The target, a bacterial response regulatory domain-containing protein, has the sequence: MNNLKETTVKNILIIEDNENMLRMMSDLLGRAGYSILTATDGVQGLKKFKTHTPDLVITDIIMPDKEGLEVIMELNKQQPRPKVIAVSGGGILEPQTYLSLAKKLGADNTLAKPFRPAELLSLVKQLLA

The starting design, a 65-residue minibinder, has the sequence: PSPAQRAEHRRILRRAARLVGAIRDLLEGERASGNADPGKVRDYAEALIESPDMYRRLAEYFARQ

Predicted structure:
């Protein structure tokens, strides 16, 4: 009997209001073989999450209309619960303060901006392995 | 600060109060669970304590923009 493992492409939702950053992350992870969904705010992101149920969500935690921390708390309640990477930076607050809260509220990993593309890819591979 | 800046500051603070309330709800929900995770209870409690200062600073930043 041939034991064919079902190969499942992992789905990643990226929630990011900065278009250049969104494009960079989407291109990077798409070239690495992941299926990419994008959202420009937390409301759109949660709607897409509920429709598509991605395996991993990468969310900026500073967003204008729905705070990324609220997104993380909502994702942490979901069944199935996705893996979550919280991303923060941009000069508003110390990124580590926001990232510490994100971890406490359910993020599996955190990443401070600016980051190298390889850092993001390494975290994604670790979480989706 | 201008009247527009004060209005923006108040709007940010109202949003922050909602977030702090949501964290409190997470904490109380976990405590009420029949199989509460002590690590989550600790983490949510710490987040509840830390979040007001973080949002106060955020509101001050946006009020000056």

The site spans two helical stretches of the target and their adjoining loops. Target residues Leu69, Met73, Ile92, Leu93, Tyr98, Leu101 and Leu105 supply nonpolar surface, while Glu70 and Lys104 supply opposite charges. The binder meets them with two helices. All structures and effects on binding described here come from computation, not experiment. Each variant carries one swap in the binder and is compared with the template, the best design up to that point.

Predicted affinity for the target falls sharply after Met54Trp. In the binder's second helix, Met54 lies against target Thr97, Tyr98 and Leu101, and the variant has no reliable binding pose. A rigid indole may not fit where flexible methionine does.

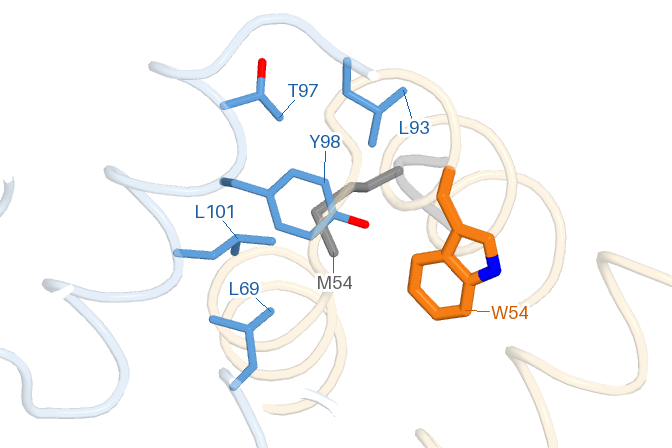
Met54Trp overlaid on the template pose, with the old side chain gray, the new one orange, and target residues including Thr97, Tyr98 and Leu101 blue. Dashes in these pictures mark polar contacts in a single prediction; the text goes by what most predictions agree on, which may be fewer bonds.

According to the prediction, Arg18Gly makes the binder much worse at holding the target. Arg18, in the first helix, forms a salt bridge with target Glu70, and without it the binder cannot be placed with confidence. Glycine removes the charge and may also loosen the helix.

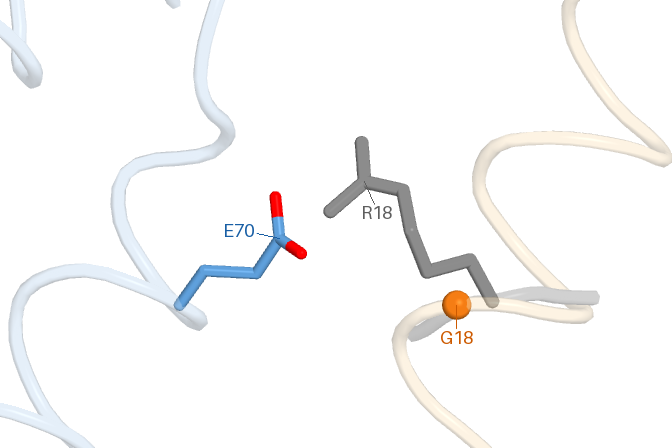
Arg18Gly overlaid on the template pose, beside target Glu70.

Tyr44Trp is predicted to impair binding. The second-helix tyrosine hydrogen-bonds to target Asn76, whereas the tryptophan variant has an uncertain pose. The larger ring lacks a hydroxyl and may be unable to reproduce that bond.

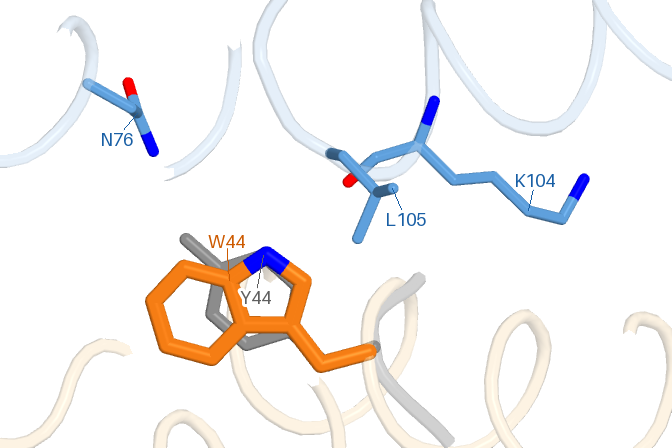
Tyr44Trp with target Asn76, Lys104 and Leu105.

Computed affinity is greatly reduced after Glu50Asp. Glu50 reaches from the second helix to form a salt bridge with target Lys104. Aspartate keeps the charge, yet no dependable complex emerges, which suggests that glutamate's extra methylene provides necessary reach.

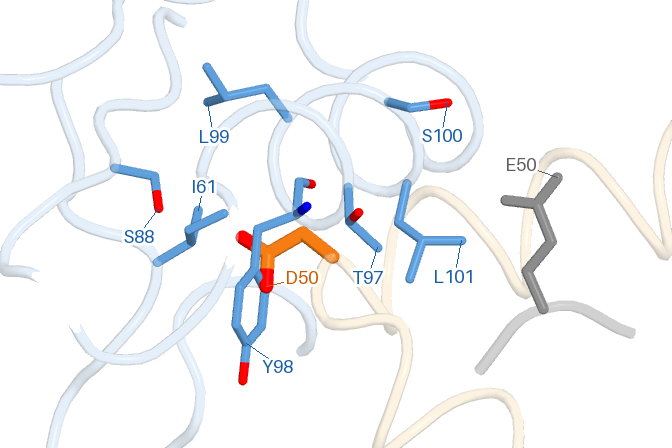
Glu50Asp overlaid on the template pose, with target residues including Thr97, Ser100 and Leu101.

The prediction has Ser51Asp making the binder far worse at holding the target. Ser51, in the second helix, only grazes target Leu101, and the variant's placement is unresolved. A carboxylate could be costly to desolvate so near a leucine.

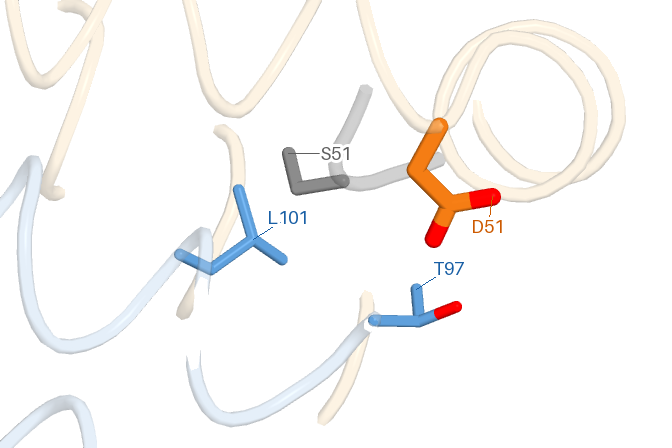
Ser51Asp overlaid on the template pose, near target Thr97 and Leu101.

Arg18Glu is expected to impair binding severely. The swap replaces the salt-bridge partner of target Glu70 with a like charge and leaves no convincing pose. Repulsion may contribute, but since glycine also fares badly, losing arginine could be explanation enough.

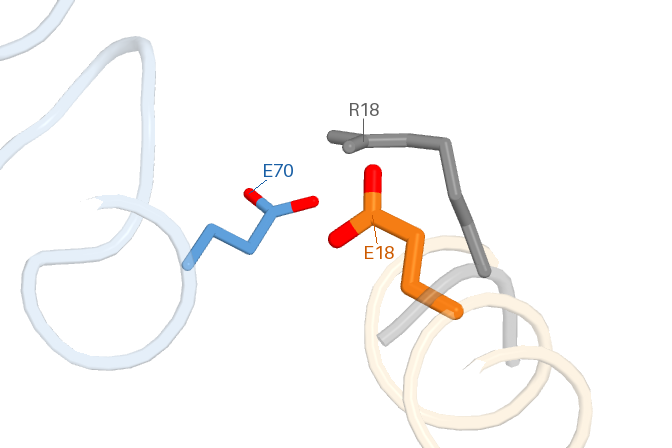
Arg18Glu overlaid on the template pose, beside target Glu70.

Modelled affinity drops steeply after Glu46Gln. Glu46, in the second helix, both rests against target Lys104 and pairs with its charge. Glutamine is similar in size but neutral, so the lack of a settled pose points to the charge as the important feature.

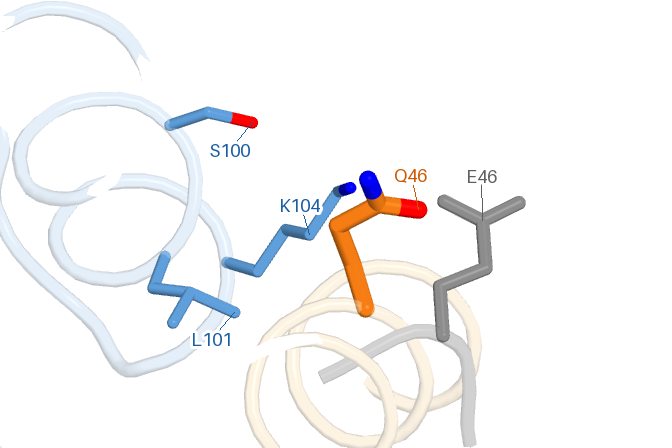
Glu46Gln overlaid on the template pose, with target Ser100, Leu101 and Lys104.

By the prediction, Tyr61Met greatly weakens the binder's hold. Tyr61, near the end of the second helix, covers Ile92 in a target loop. The variant cannot be positioned reliably, perhaps because a slender side chain replaces a broad aromatic face.

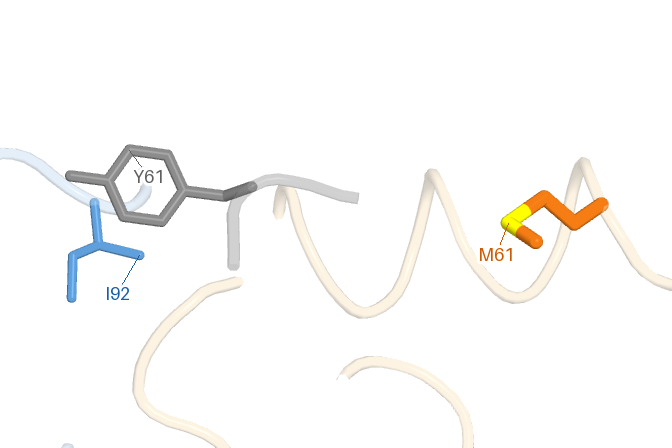
Tyr61Met overlaid on the template pose, beside target Ile92.

Ile23Tyr is predicted to impair binding heavily. From the first helix, Ile23 contacts target Met73 and Leu105. Tyrosine yields no trustworthy arrangement and is plausibly too large for this nonpolar space.

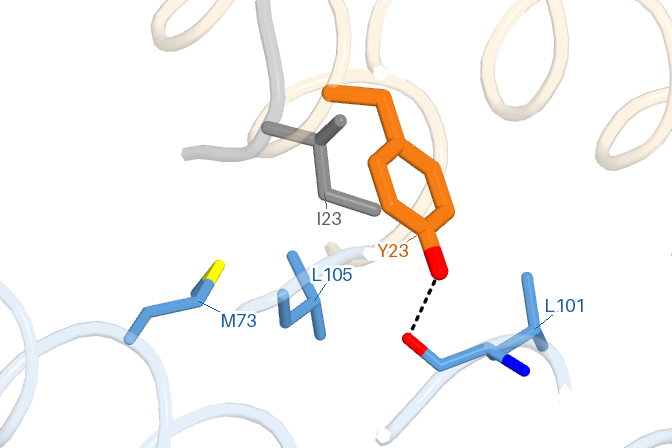
Ile23Tyr with target Met73, Leu101 and Leu105.

Expected affinity is much lower after Asp43Glu. Asp43, in the second helix, lies against target Lys104, and lengthening it leaves the pose in doubt. Negative charge alone appears insufficient here.

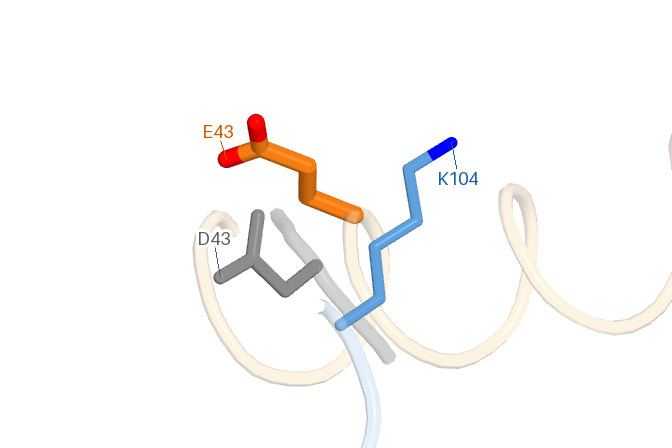
Asp43Glu overlaid on the template pose, beside target Lys104.

In the prediction, Ile49Pro leaves the binder far less able to hold the target. Ile49 has no persistent target contact, yet the variant lacks a well-defined pose. Proline has no backbone amide hydrogen to donate and probably distorts the second helix, which presents binder Glu46 and Glu50.

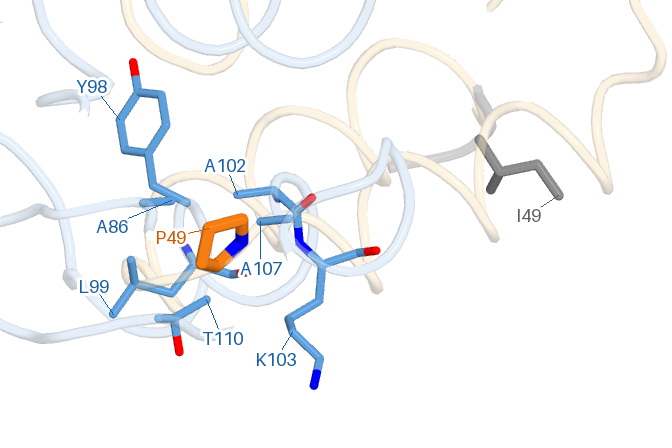
Ile49Pro overlaid on the template pose, with target residues including Tyr98, Leu99 and Ala102.

Ala22Arg is expected to impair binding greatly. Ala22, in the binder's first helix, makes only glancing contact with target Met73, and the variant has no clear position on the target. A long, charged side chain may be hard to accommodate beside that nonpolar residue.

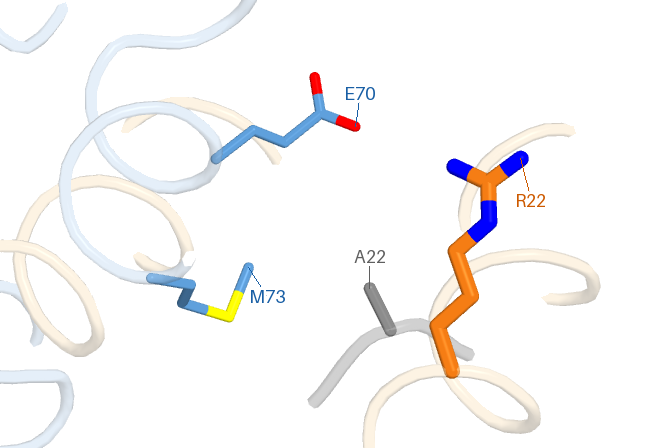
Ala22Arg overlaid on the template pose, near target Glu70 and Met73.

Predicted affinity rises greatly after Gly34Pro. Position 34 lies in the loop between the binder's helices, where neither residue keeps contact with the target. Elsewhere, binder Ala47 and Glu50 gain packing against target Lys104, and Glu50 adds a hydrogen bond to target Ser100. Binder Leu19, Ile23 and Tyr55 lose contact with target Glu70, Met73 and Leu69, respectively. Proline restricts the backbone, so a stiffer loop may seat the helices more favorably. This variant replaces the starting design as the template.

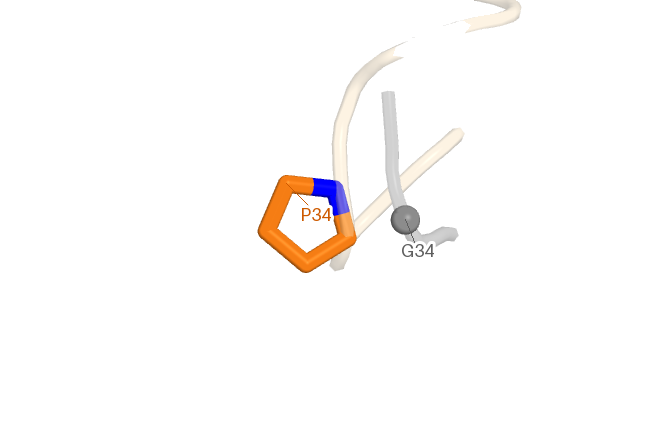
Gly34Pro, with no target residue near enough to be shown.

In the computed result, Ala22Ile makes the binder much worse at holding the target. Where alanine only brushes target Met73, isoleucine lies against both Met73 and Glu70, but binder Met54 and Arg57 lose contact with target Leu93. The extra bulk may lever the binder away from another part of the site.

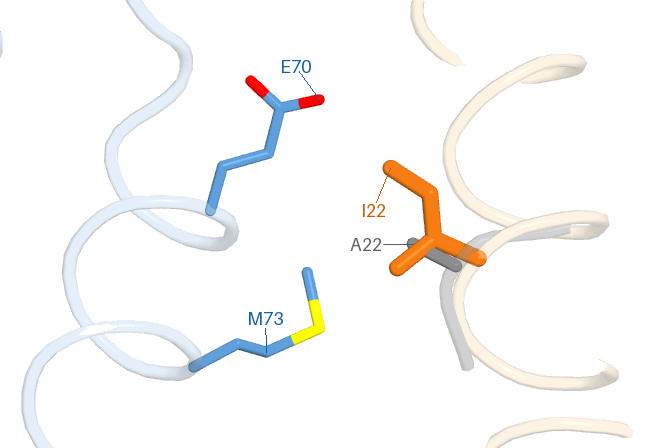
Ala22Ile with target Glu70 and Met73.

Ile23Val is predicted to improve binding. Valine keeps isoleucine's contact with target Leu105, while binder Ala47 loses its contact with target Lys104. These changes do not explain the gain, although the tyrosine result also fits a preference for a compact side chain. The template now carries Gly34Pro/Ile23Val.

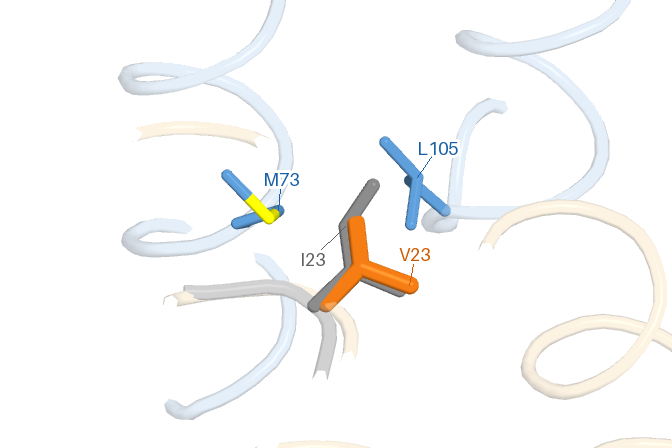
Ile23Val with target Met73 and Leu105.

Expected affinity falls sharply after Glu46Arg. A positive side chain replaces a salt-bridge partner of target Lys104, and no credible pose remains. Together with the glutamine variant, this suggests that position 46 needs an acid.

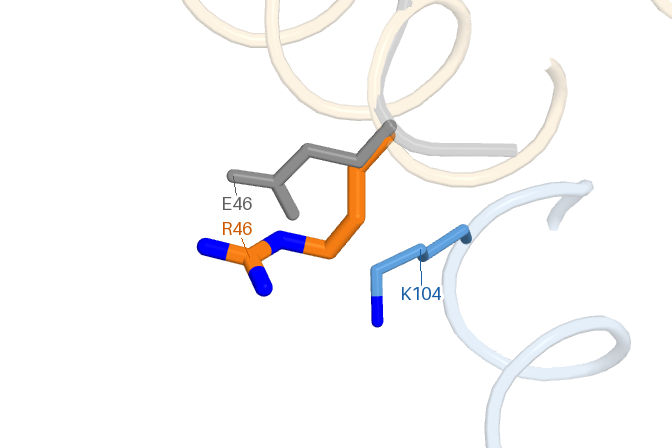
Glu46Arg overlaid on the template pose, beside target Lys104.

As modelled, Ala47Tyr makes the binder's hold much weaker. The second-helix alanine touches target Leu105, and tyrosine extends to Leu101 and Lys104 as well. However, binder Val23 and Tyr44 lose target Leu105, and binder Glu50 loses target Leu101. The ring seems to win its contacts by displacing its neighbors.

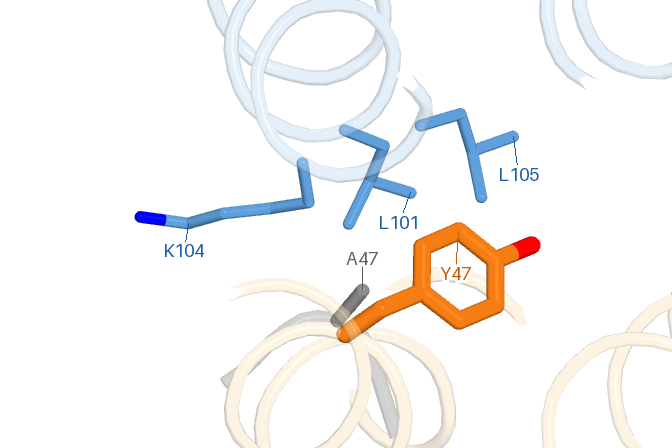
Ala47Tyr with target Leu101, Lys104 and Leu105.

By the prediction, Asp43Leu impairs binding severely. Leucine still lies against target Lys104, but binder Glu46 loses its salt bridge to that lysine, and target Met73 exchanges binder Leu19 for Val23. Since glutamate also fares badly, aspartate's combination of short length and polarity may be what suits this position.

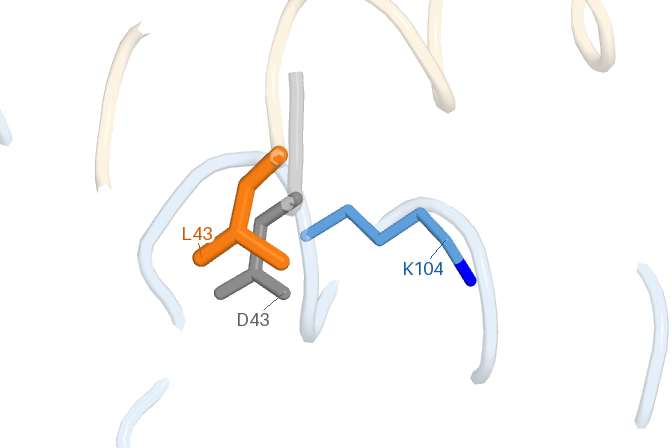
Asp43Leu beside target Lys104.

Computed affinity is reduced after Arg57Lys. In the second helix, Arg57 rests on target Leu93 and hydrogen-bonds to target Thr97. Lysine retains only the packing, and binder Ala22 loses contact with target Met73. The amine may lack the reach and geometry of the guanidinium group, and the template keeps arginine.

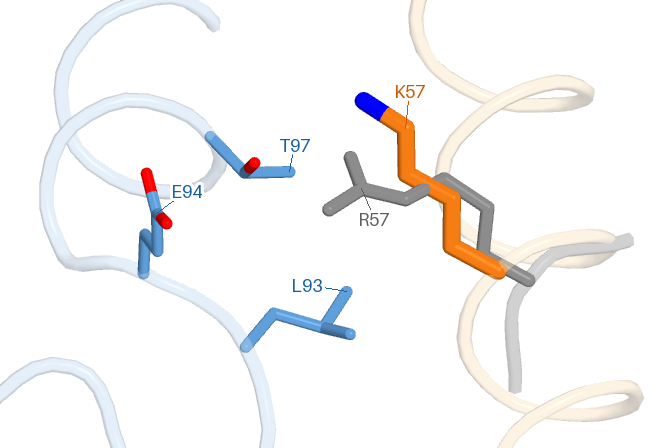
Arg57Lys with target Leu93, Glu94 and Thr97.

The best design overall is Gly34Pro/Ile23Val, which has a confidently modelled interface and is predicted to bind far better than the start: PSPAQRAEHRRILRRAARLVGAVRDLLEGERASPNADPGKVRDYAEALIESPDMYRRLAEYFARQ

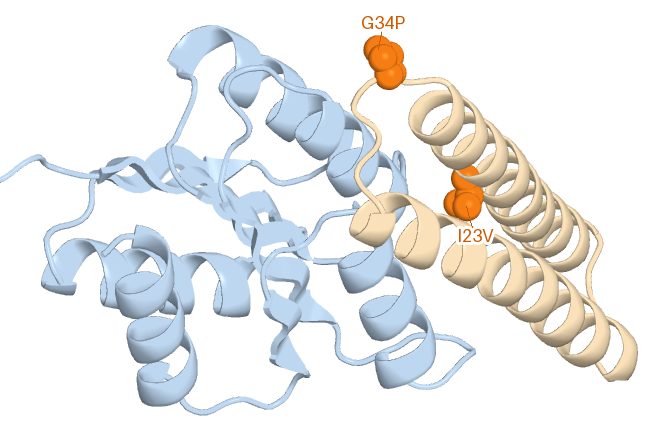
The final complex, with the target pale blue, the binder pale orange, and binder Val23 and Pro34 as orange spheres.

The predictions favor a binder that complements both charges of the site, with Arg18 facing target Glu70, and Glu46 and Glu50 facing target Lys104 alongside the short Asp43. Nonpolar packing comes from binder Leu19 and Leu26 on target Met73, a compact Val23 on target Leu105, a flexible Met54 on target Tyr98 and Leu101, and binder Leu58, Tyr61 and Phe62 on target Ile92. Binder Tyr44 and Arg57 add hydrogen bonds to target Asn76 and Thr97. Proline is favored at loop position 34 but disfavored at helical position 49. The predictions also argue against bulk at binder positions 22, 23, 47 and 54, an acid at 51, and any swap that shortens, neutralizes or reverses a salt-bridge partner.